A binder to this site has to handle oil and charge at once. The target, a peptidase A2 domain-containing protein from a Geodermatophilaceae bacterium, presents strands in which hydrophobic side chains lie among acidic and basic ones, and a loop settling there must cover the former without stranding the latter. Every structure and binding effect described here came from computation, and none from experiment.

Target sequence: MADVWLDGLDTGPLACLVDTGALRTRFSRALAELAGIDVDTSVSHVVVVGGIEVSAAPALVSLRMQGADETLGWEATVWFCDPWPFPFQLLGLEGFLQHFRVTLSAYHEWLECHPET

Starting nanobody (VHH) sequence: QVQLQESGGGLVQAGGSLRLSCAASGTISRFFAMGWYRQAPGKEREFVATIFGRRFTDYADSVKGRFTISRDNAKNTVYLQMNSLKPEDTAVYYCAVTGPKGVVRPNEMDYWGQGTQVTVSS

Modelled complex:
């Protein structure tokens, strides 16, 4: 799990699962509403997330994470989904993995993100 | 190449207000952070405020509640509204931005302006 801050949301970081099997970064639609983010409903579509059909619409947002030594920021297209079946958000290829090399150790229960050059 | 043009400095009485502006031009990534730093004579340059995105703002403790950073991304311009100014705010204020890159470190500034003098008299 990674802690990610969404621009405009004052309630602290989001718990995010890094999902190497996901093409897209997806958050609950409620978070866009709370953060004052307008999603582009003209390109919304239905996908299956967590075994249920959800309506997903994209927005370009600013994200931040904090590592041991540094704060990193980036912009990402995030697909905001309603309904949302998880207590955590999903980081996929688009919007996260395309920007970072990710090293993880399940044995030591950590992950490490390095910006792609 | 990035060029930074600061404006808005000057002399003001304690308790007064000033608004600094800094326009960035040249090769600029939309992913960059912008900020303000200051340096008083005989002291090291110190952090004042940074902004990334719309609302990712950070402030030095000495200016919280008195200073507000904002930006206009369409104009690549950052602003610093300084209220309730004190003599200890007297310094040269520098605009700074991170370089163009996909992931930014908001505390690592690559380009710096020439500075604008702010003098607060008691």

Residues are numbered sequentially along each chain, without an antibody numbering scheme. In the starting model, the nanobody's CDR2 lay against the target's Trp5 to Gly8 and Ser62 to Arg64, CDR3 followed target residues Glu70 to Gly73, and CDR1 reached target Glu75. This design was the first parent sequence, and a variant replaced its parent only if predicted to bind better.

Phe56Val+Asp58Thr, both in CDR2, greatly weakened predicted affinity. The binder's Phe56 had rested on the target's Trp5, Leu6, Asp7, Ser62, Leu63 and Arg64, while Asp58 formed a salt bridge with that same arginine. The variant could not be placed reliably, and either the smaller side chain or the missing charge might have been responsible.

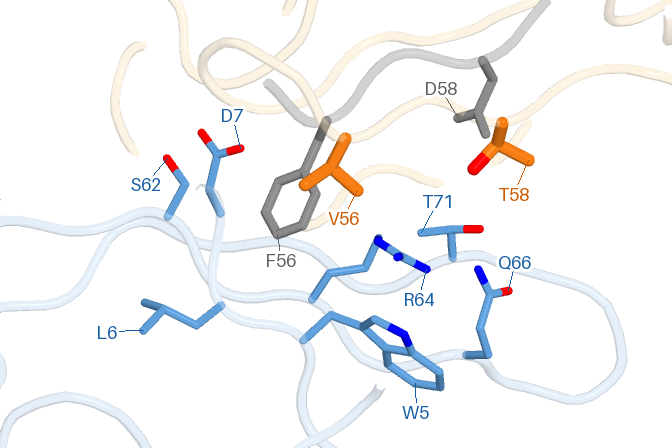
Phe56Val+Asp58Thr near target Trp5, Asp7 and Arg64, with old side chains in gray, new ones in orange and target residues in blue. Dashes in these pictures mark polar contacts in a single prediction; the text goes by what most predictions agree on, which may be fewer bonds.

Introduced into the parent sequence, Phe56Lys produced a large loss in computed binding. No dependable pose emerged, but trading a flat hydrophobic ring for a positive charge beside target Arg64 plausibly cost packing and added repulsion.

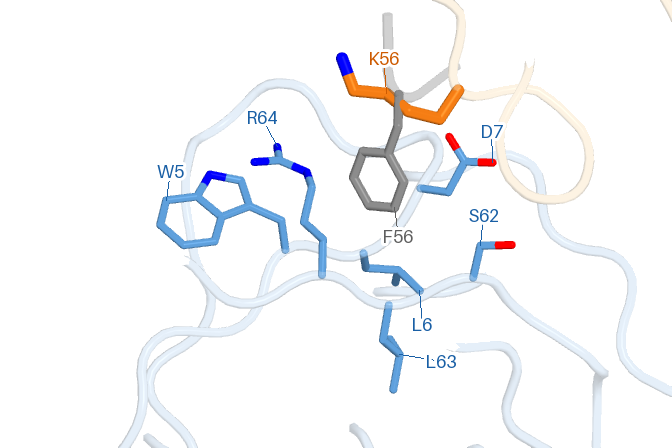
Phe56Lys with target Trp5 to Asp7 and Ser62 to Arg64.

The Phe52Met+Gly53Ser variant, modelled with the target, appeared a much weaker binder. In CDR2, Phe52 had covered target Ser62, Gly73 and Trp74, and Gly53 had only grazed Asp7 and Ser62. With the new pose uncertain, loss of the ring could not be separated from crowding by the serine.

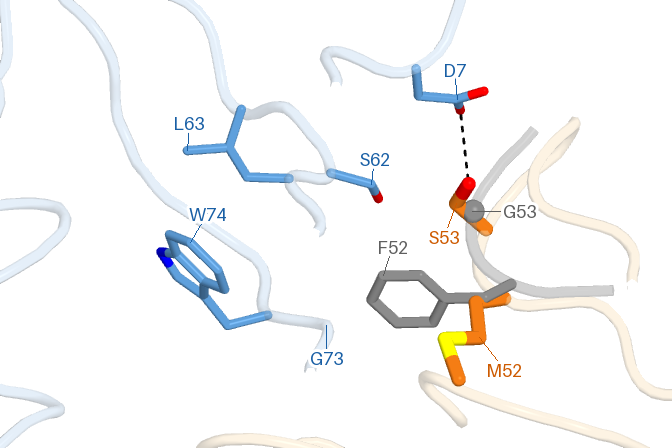
Phe52Met+Gly53Ser near target Asp7, Ser62, Gly73 and Trp74.

For Arg54Thr, the prediction was worse binding. This CDR2 arginine had formed a salt bridge with target Asp7 and hydrogen bonds to the backbones of Asp7 and Ala35. Threonine still hydrogen-bonded to Asp7, and the binder's Arg55 gained a bond to the Gly8 backbone, but these apparently did not make up for arginine's charge and reach.

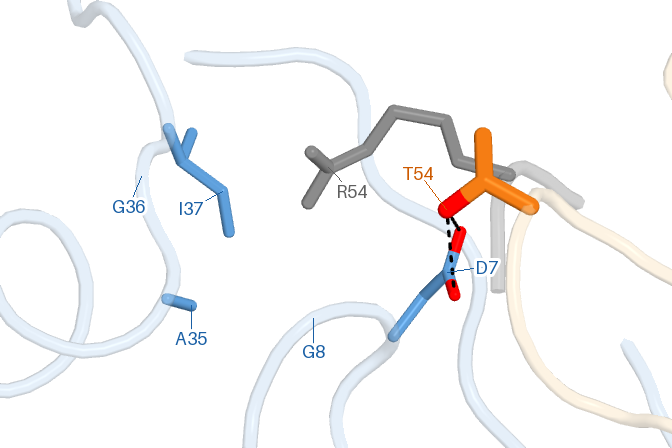
Arg54Thr with target Asp7, Gly8 and Ala35 to Ile37.

With Asp58Tyr, the modelled interaction was strongly disfavoured. A bulky, neutral ring replaced the carboxylate that had paired with target Arg64. No convincing complex was found, so size and charge both remained suspects.

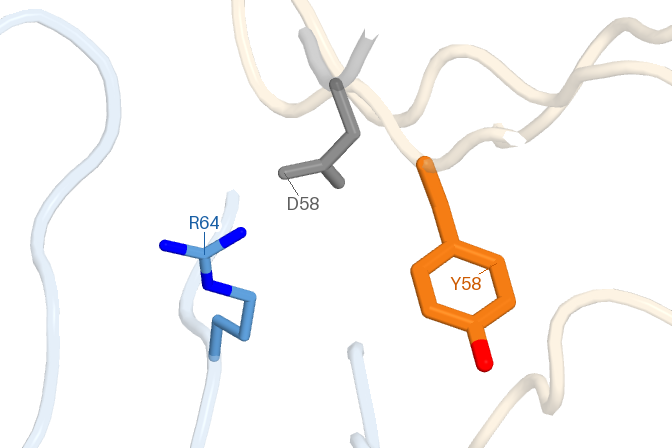
Asp58Tyr beside target Arg64.

The Arg30Trp mutant was expected to bind less tightly than the parent sequence. Tryptophan could not reproduce this CDR1 residue's salt bridge with target Glu75, though the variant's placement was too doubtful to show whether that was the cause.

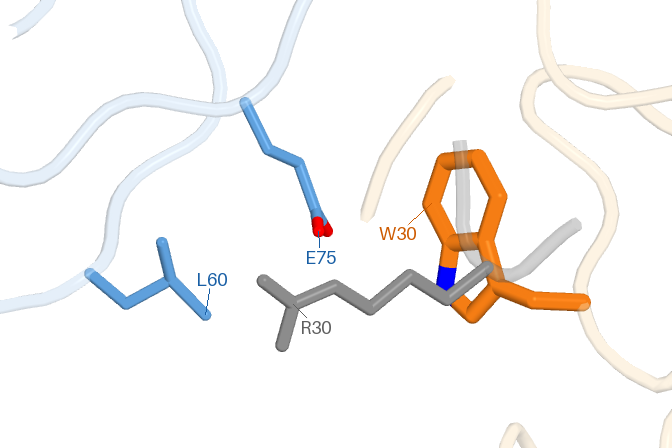
Arg30Trp, laid onto the earlier design's pose, with target Leu60 and Glu75.

Arg54Gly+Phe56Ile sharply lowered predicted affinity and left no trustworthy pose. It removed the side chain that gripped target Asp7 and put a β-branched residue where the ring had met Trp5 and Arg64. Both could have contributed.

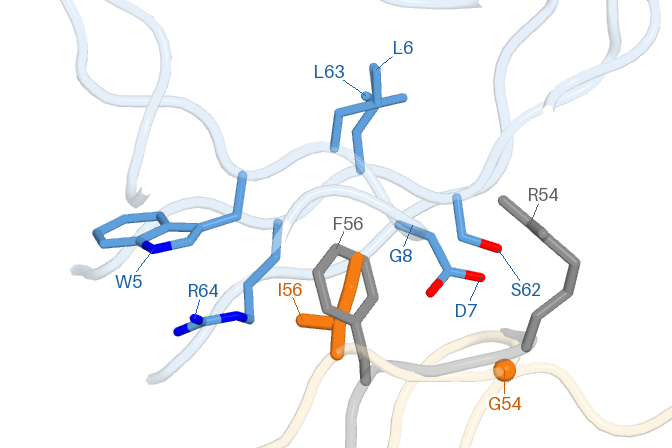
Arg54Gly+Phe56Ile with target Trp5 to Gly8 and Ser62 to Arg64.

Putting Arg54Asp+Arg105Val into the parent sequence caused a steep drop in computed binding. The first substitution set an acid where target Asp7 had met a base, and the second removed CDR3's salt bridge to Glu70 and an arginine that leaned on Leu72. Charge mismatch was a reasonable explanation, although the geometry was unresolved.

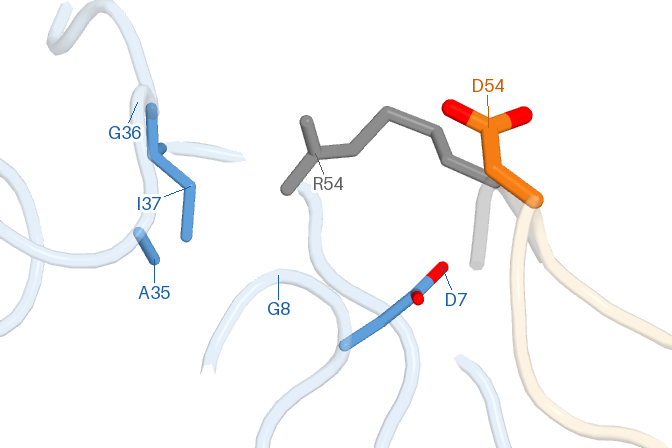
The Arg54Asp substitution with target Asp7, Gly8 and Ala35 to Ile37.

The Arg30Val+Arg105Ala variant looked a far weaker binder in the model. It gave up the arginines that had paired with target Glu75 and Glu70, and without a credible pose the loss could not be assigned to either.

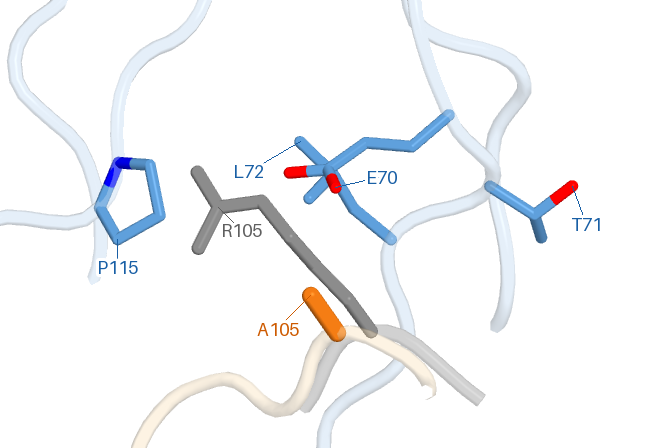
The Arg105Ala substitution with target Glu70 to Leu72 and Pro115.

For Arg30Leu+Val104Met, the computed verdict was worse. Leu30 made no lasting target contact, while Met104 in CDR3 kept valine's backbone hydrogen bond with target Gly73. The binder's Phe32 newly touched Gly73 and Trp74, and Arg54 bonded to the Gly36 backbone, yet these additions brought no net benefit.

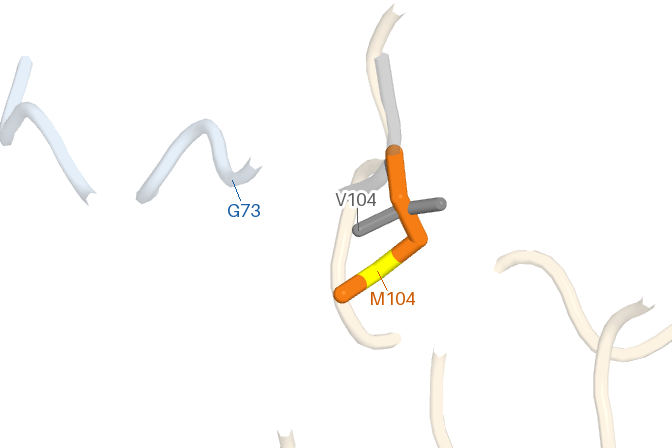
The Val104Met substitution beside target Gly73.

Under Phe52Tyr, binding was predicted to suffer. The tyrosine hydrogen-bonded to target Arg64 and lay against Arg64 and Gly73, but no longer covered Ser62 or Trp74. Accommodating the hydroxyl may have drawn the ring into a less favourable position.

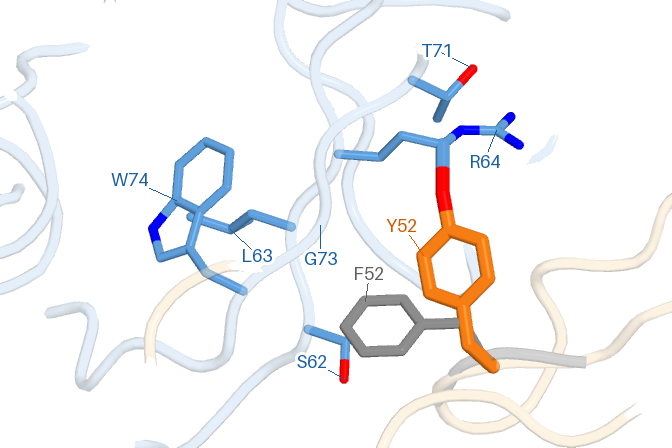
Phe52Tyr with target Ser62 to Arg64, Thr71, Gly73 and Trp74.

The Arg30Gly mutant was expected to bind more tightly, and it became the parent sequence. Glycine made no steady contact and the Glu75 salt bridge vanished, but the binder's Phe31 now settled on target Ser62, Gly73 and Trp74. Phe52 left Ser62 and Trp74, and Asp58 lost its salt bridge with Arg64. Since the variants carrying tryptophan, valine or leucine here had all fared worse, glycine's flexibility or lack of bulk may have let CDR1 repack.

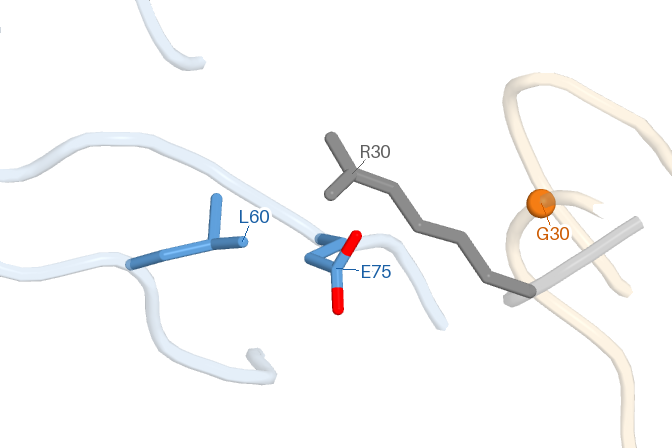
Arg30Gly with target Leu60 and Glu75.

Phe56Leu+Pro106Val improved predicted affinity, and both substitutions were carried forward alongside Gly30. Leu56 kept the ring's contacts except for target Leu6 and added a backbone hydrogen bond to Asp7. In CDR3, Pro106 had simply rested on target Thr71, whereas valine also touched Glu70 and made a backbone hydrogen bond with Thr71, consistent with gaining the amide NH that proline lacks.

Nearby, the binder's Thr57 bonded through its backbone to Arg64 and Asp58 regained its salt bridge, while Phe31 slipped off Ser62 and Val104 packed less against Gly73. Neither substitution was tried alone, so the credit belonged to the pair.

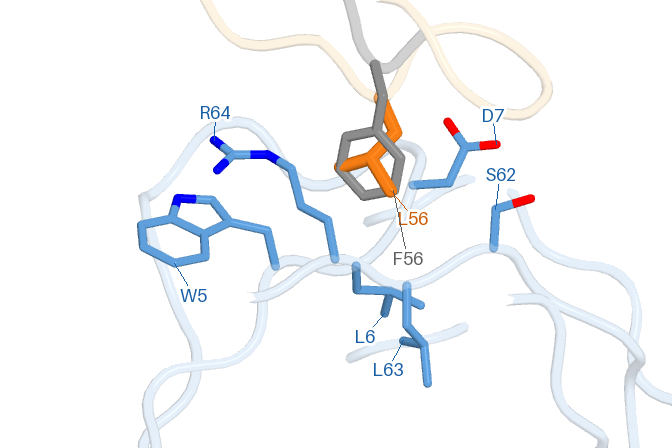
The Phe56Leu substitution with target Trp5 to Asp7 and Ser62 to Arg64.

Introduced into this new parent sequence, Leu56Met produced a large loss in computed binding. Methionine kept all of leucine's contacts and even reached target Leu6, and CDR3 gained contacts with Thr71 and Gly73. However, the binder's Asp58 let go of Arg64 and Phe52 left Thr71, suggesting that the longer side chain disturbed its neighbours.

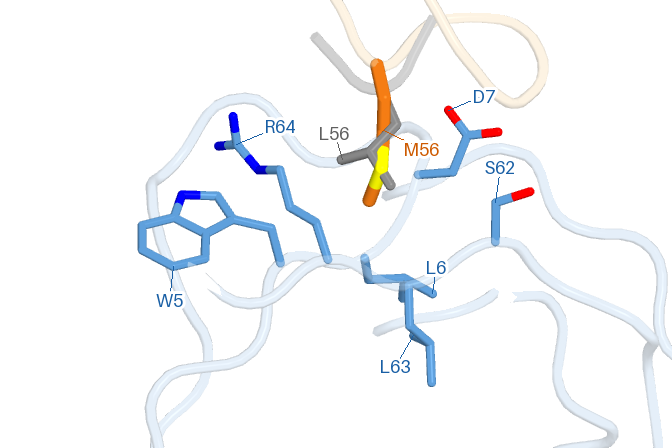
Leu56Met with target Trp5 to Asp7 and Ser62 to Arg64.

The Asp58Asn variant was modelled as a much weaker binder. Asparagine still touched target Arg64 and hydrogen-bonded to Thr71, but could not form the salt bridge. The binder's Phe52 also lost Thr71, and Val106 and Asn107 lost contacts with Glu70. Because the two side chains are nearly the same shape, this pointed to the charge as important in this parent.

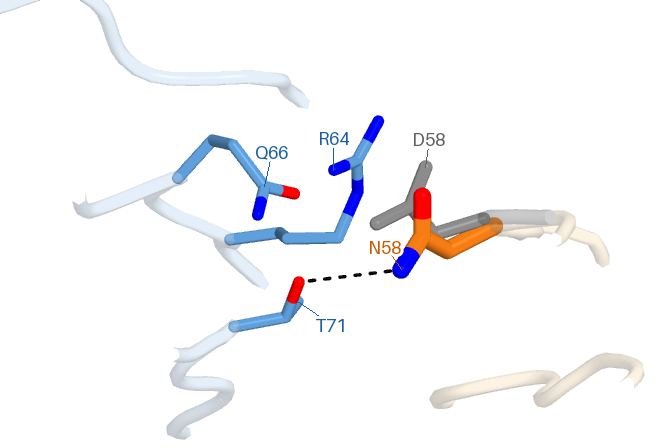
Asp58Asn with target Arg64, Gln66 and Thr71.

For Leu56Phe+Asn107Thr, the prediction was far worse binding. The restored ring regained target Leu6 but lost the backbone bond to Asp7, and Thr107 in CDR3 did not maintain asparagine's contacts with Glu70. Thr57 and Asp58 both released Arg64, and extra packing by Val103 and Val104 apparently did not compensate. The result echoed Leu56Met, though the threonine may have shared the blame.

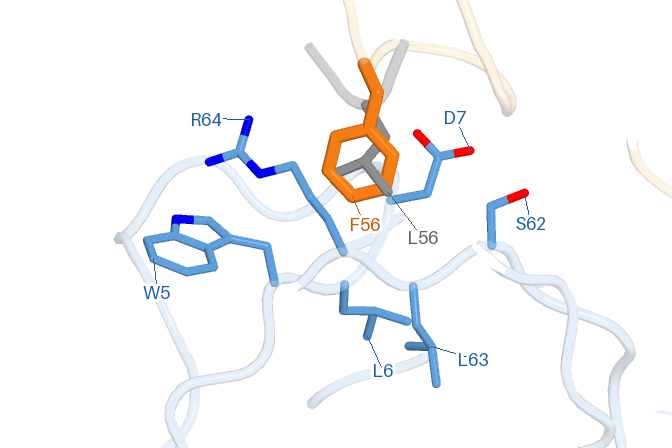
The Leu56Phe substitution with target Trp5 to Asp7 and Ser62 to Arg64.

The best design overall was Arg30Gly+Phe56Leu+Pro106Val. It was predicted to bind far better than the starting nanobody, with moderate confidence in the modelled interface.

Final sequence: QVQLQESGGGLVQAGGSLRLSCAASGTISGFFAMGWYRQAPGKEREFVATIFGRRLTDYADSVKGRFTISRDNAKNTVYLQMNSLKPEDTAVYYCAVTGPKGVVRVNEMDYWGQGTQVTVSS

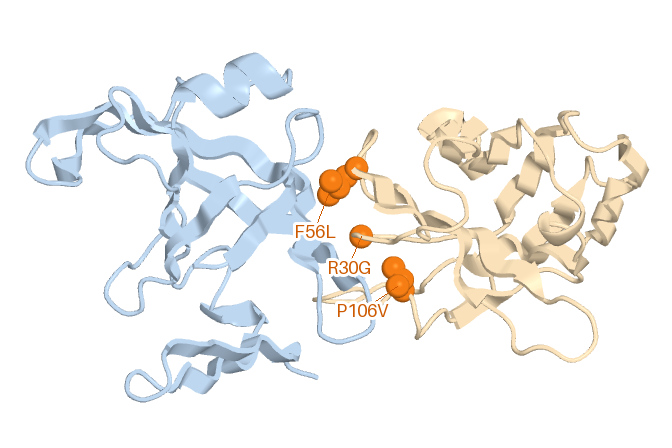
The final complex, with the target in pale blue, the binder in pale orange and side chains that differ from the start as orange spheres.

For this target, the predictions favour a CDR2 with closely matched charges and shapes: Arg54 against target Asp7, Arg55 near Asp10, and Asp58 against Arg64. Position 52 preferred phenylalanine to the alternatives tried. Position 56 suited a hydrophobic side chain, with leucine, accompanied by Val106, fitting best while leaving Asp58 paired.

In CDR3, the favoured arrangement has Val103 on target His99, Phe100 and Pro115, Arg105 paired with Glu70, and backbone hydrogen bonds from positions 104, 106 and 107 to Gly73, Thr71 and Glu70, although none of these positions was tested in isolation. In CDR1, glycine at position 30 was preferred even to a salt bridge. The models argue against removing the charges at 54 and 58, putting lysine or methionine at 56, and adding contacts at the expense of the hold on target Arg64.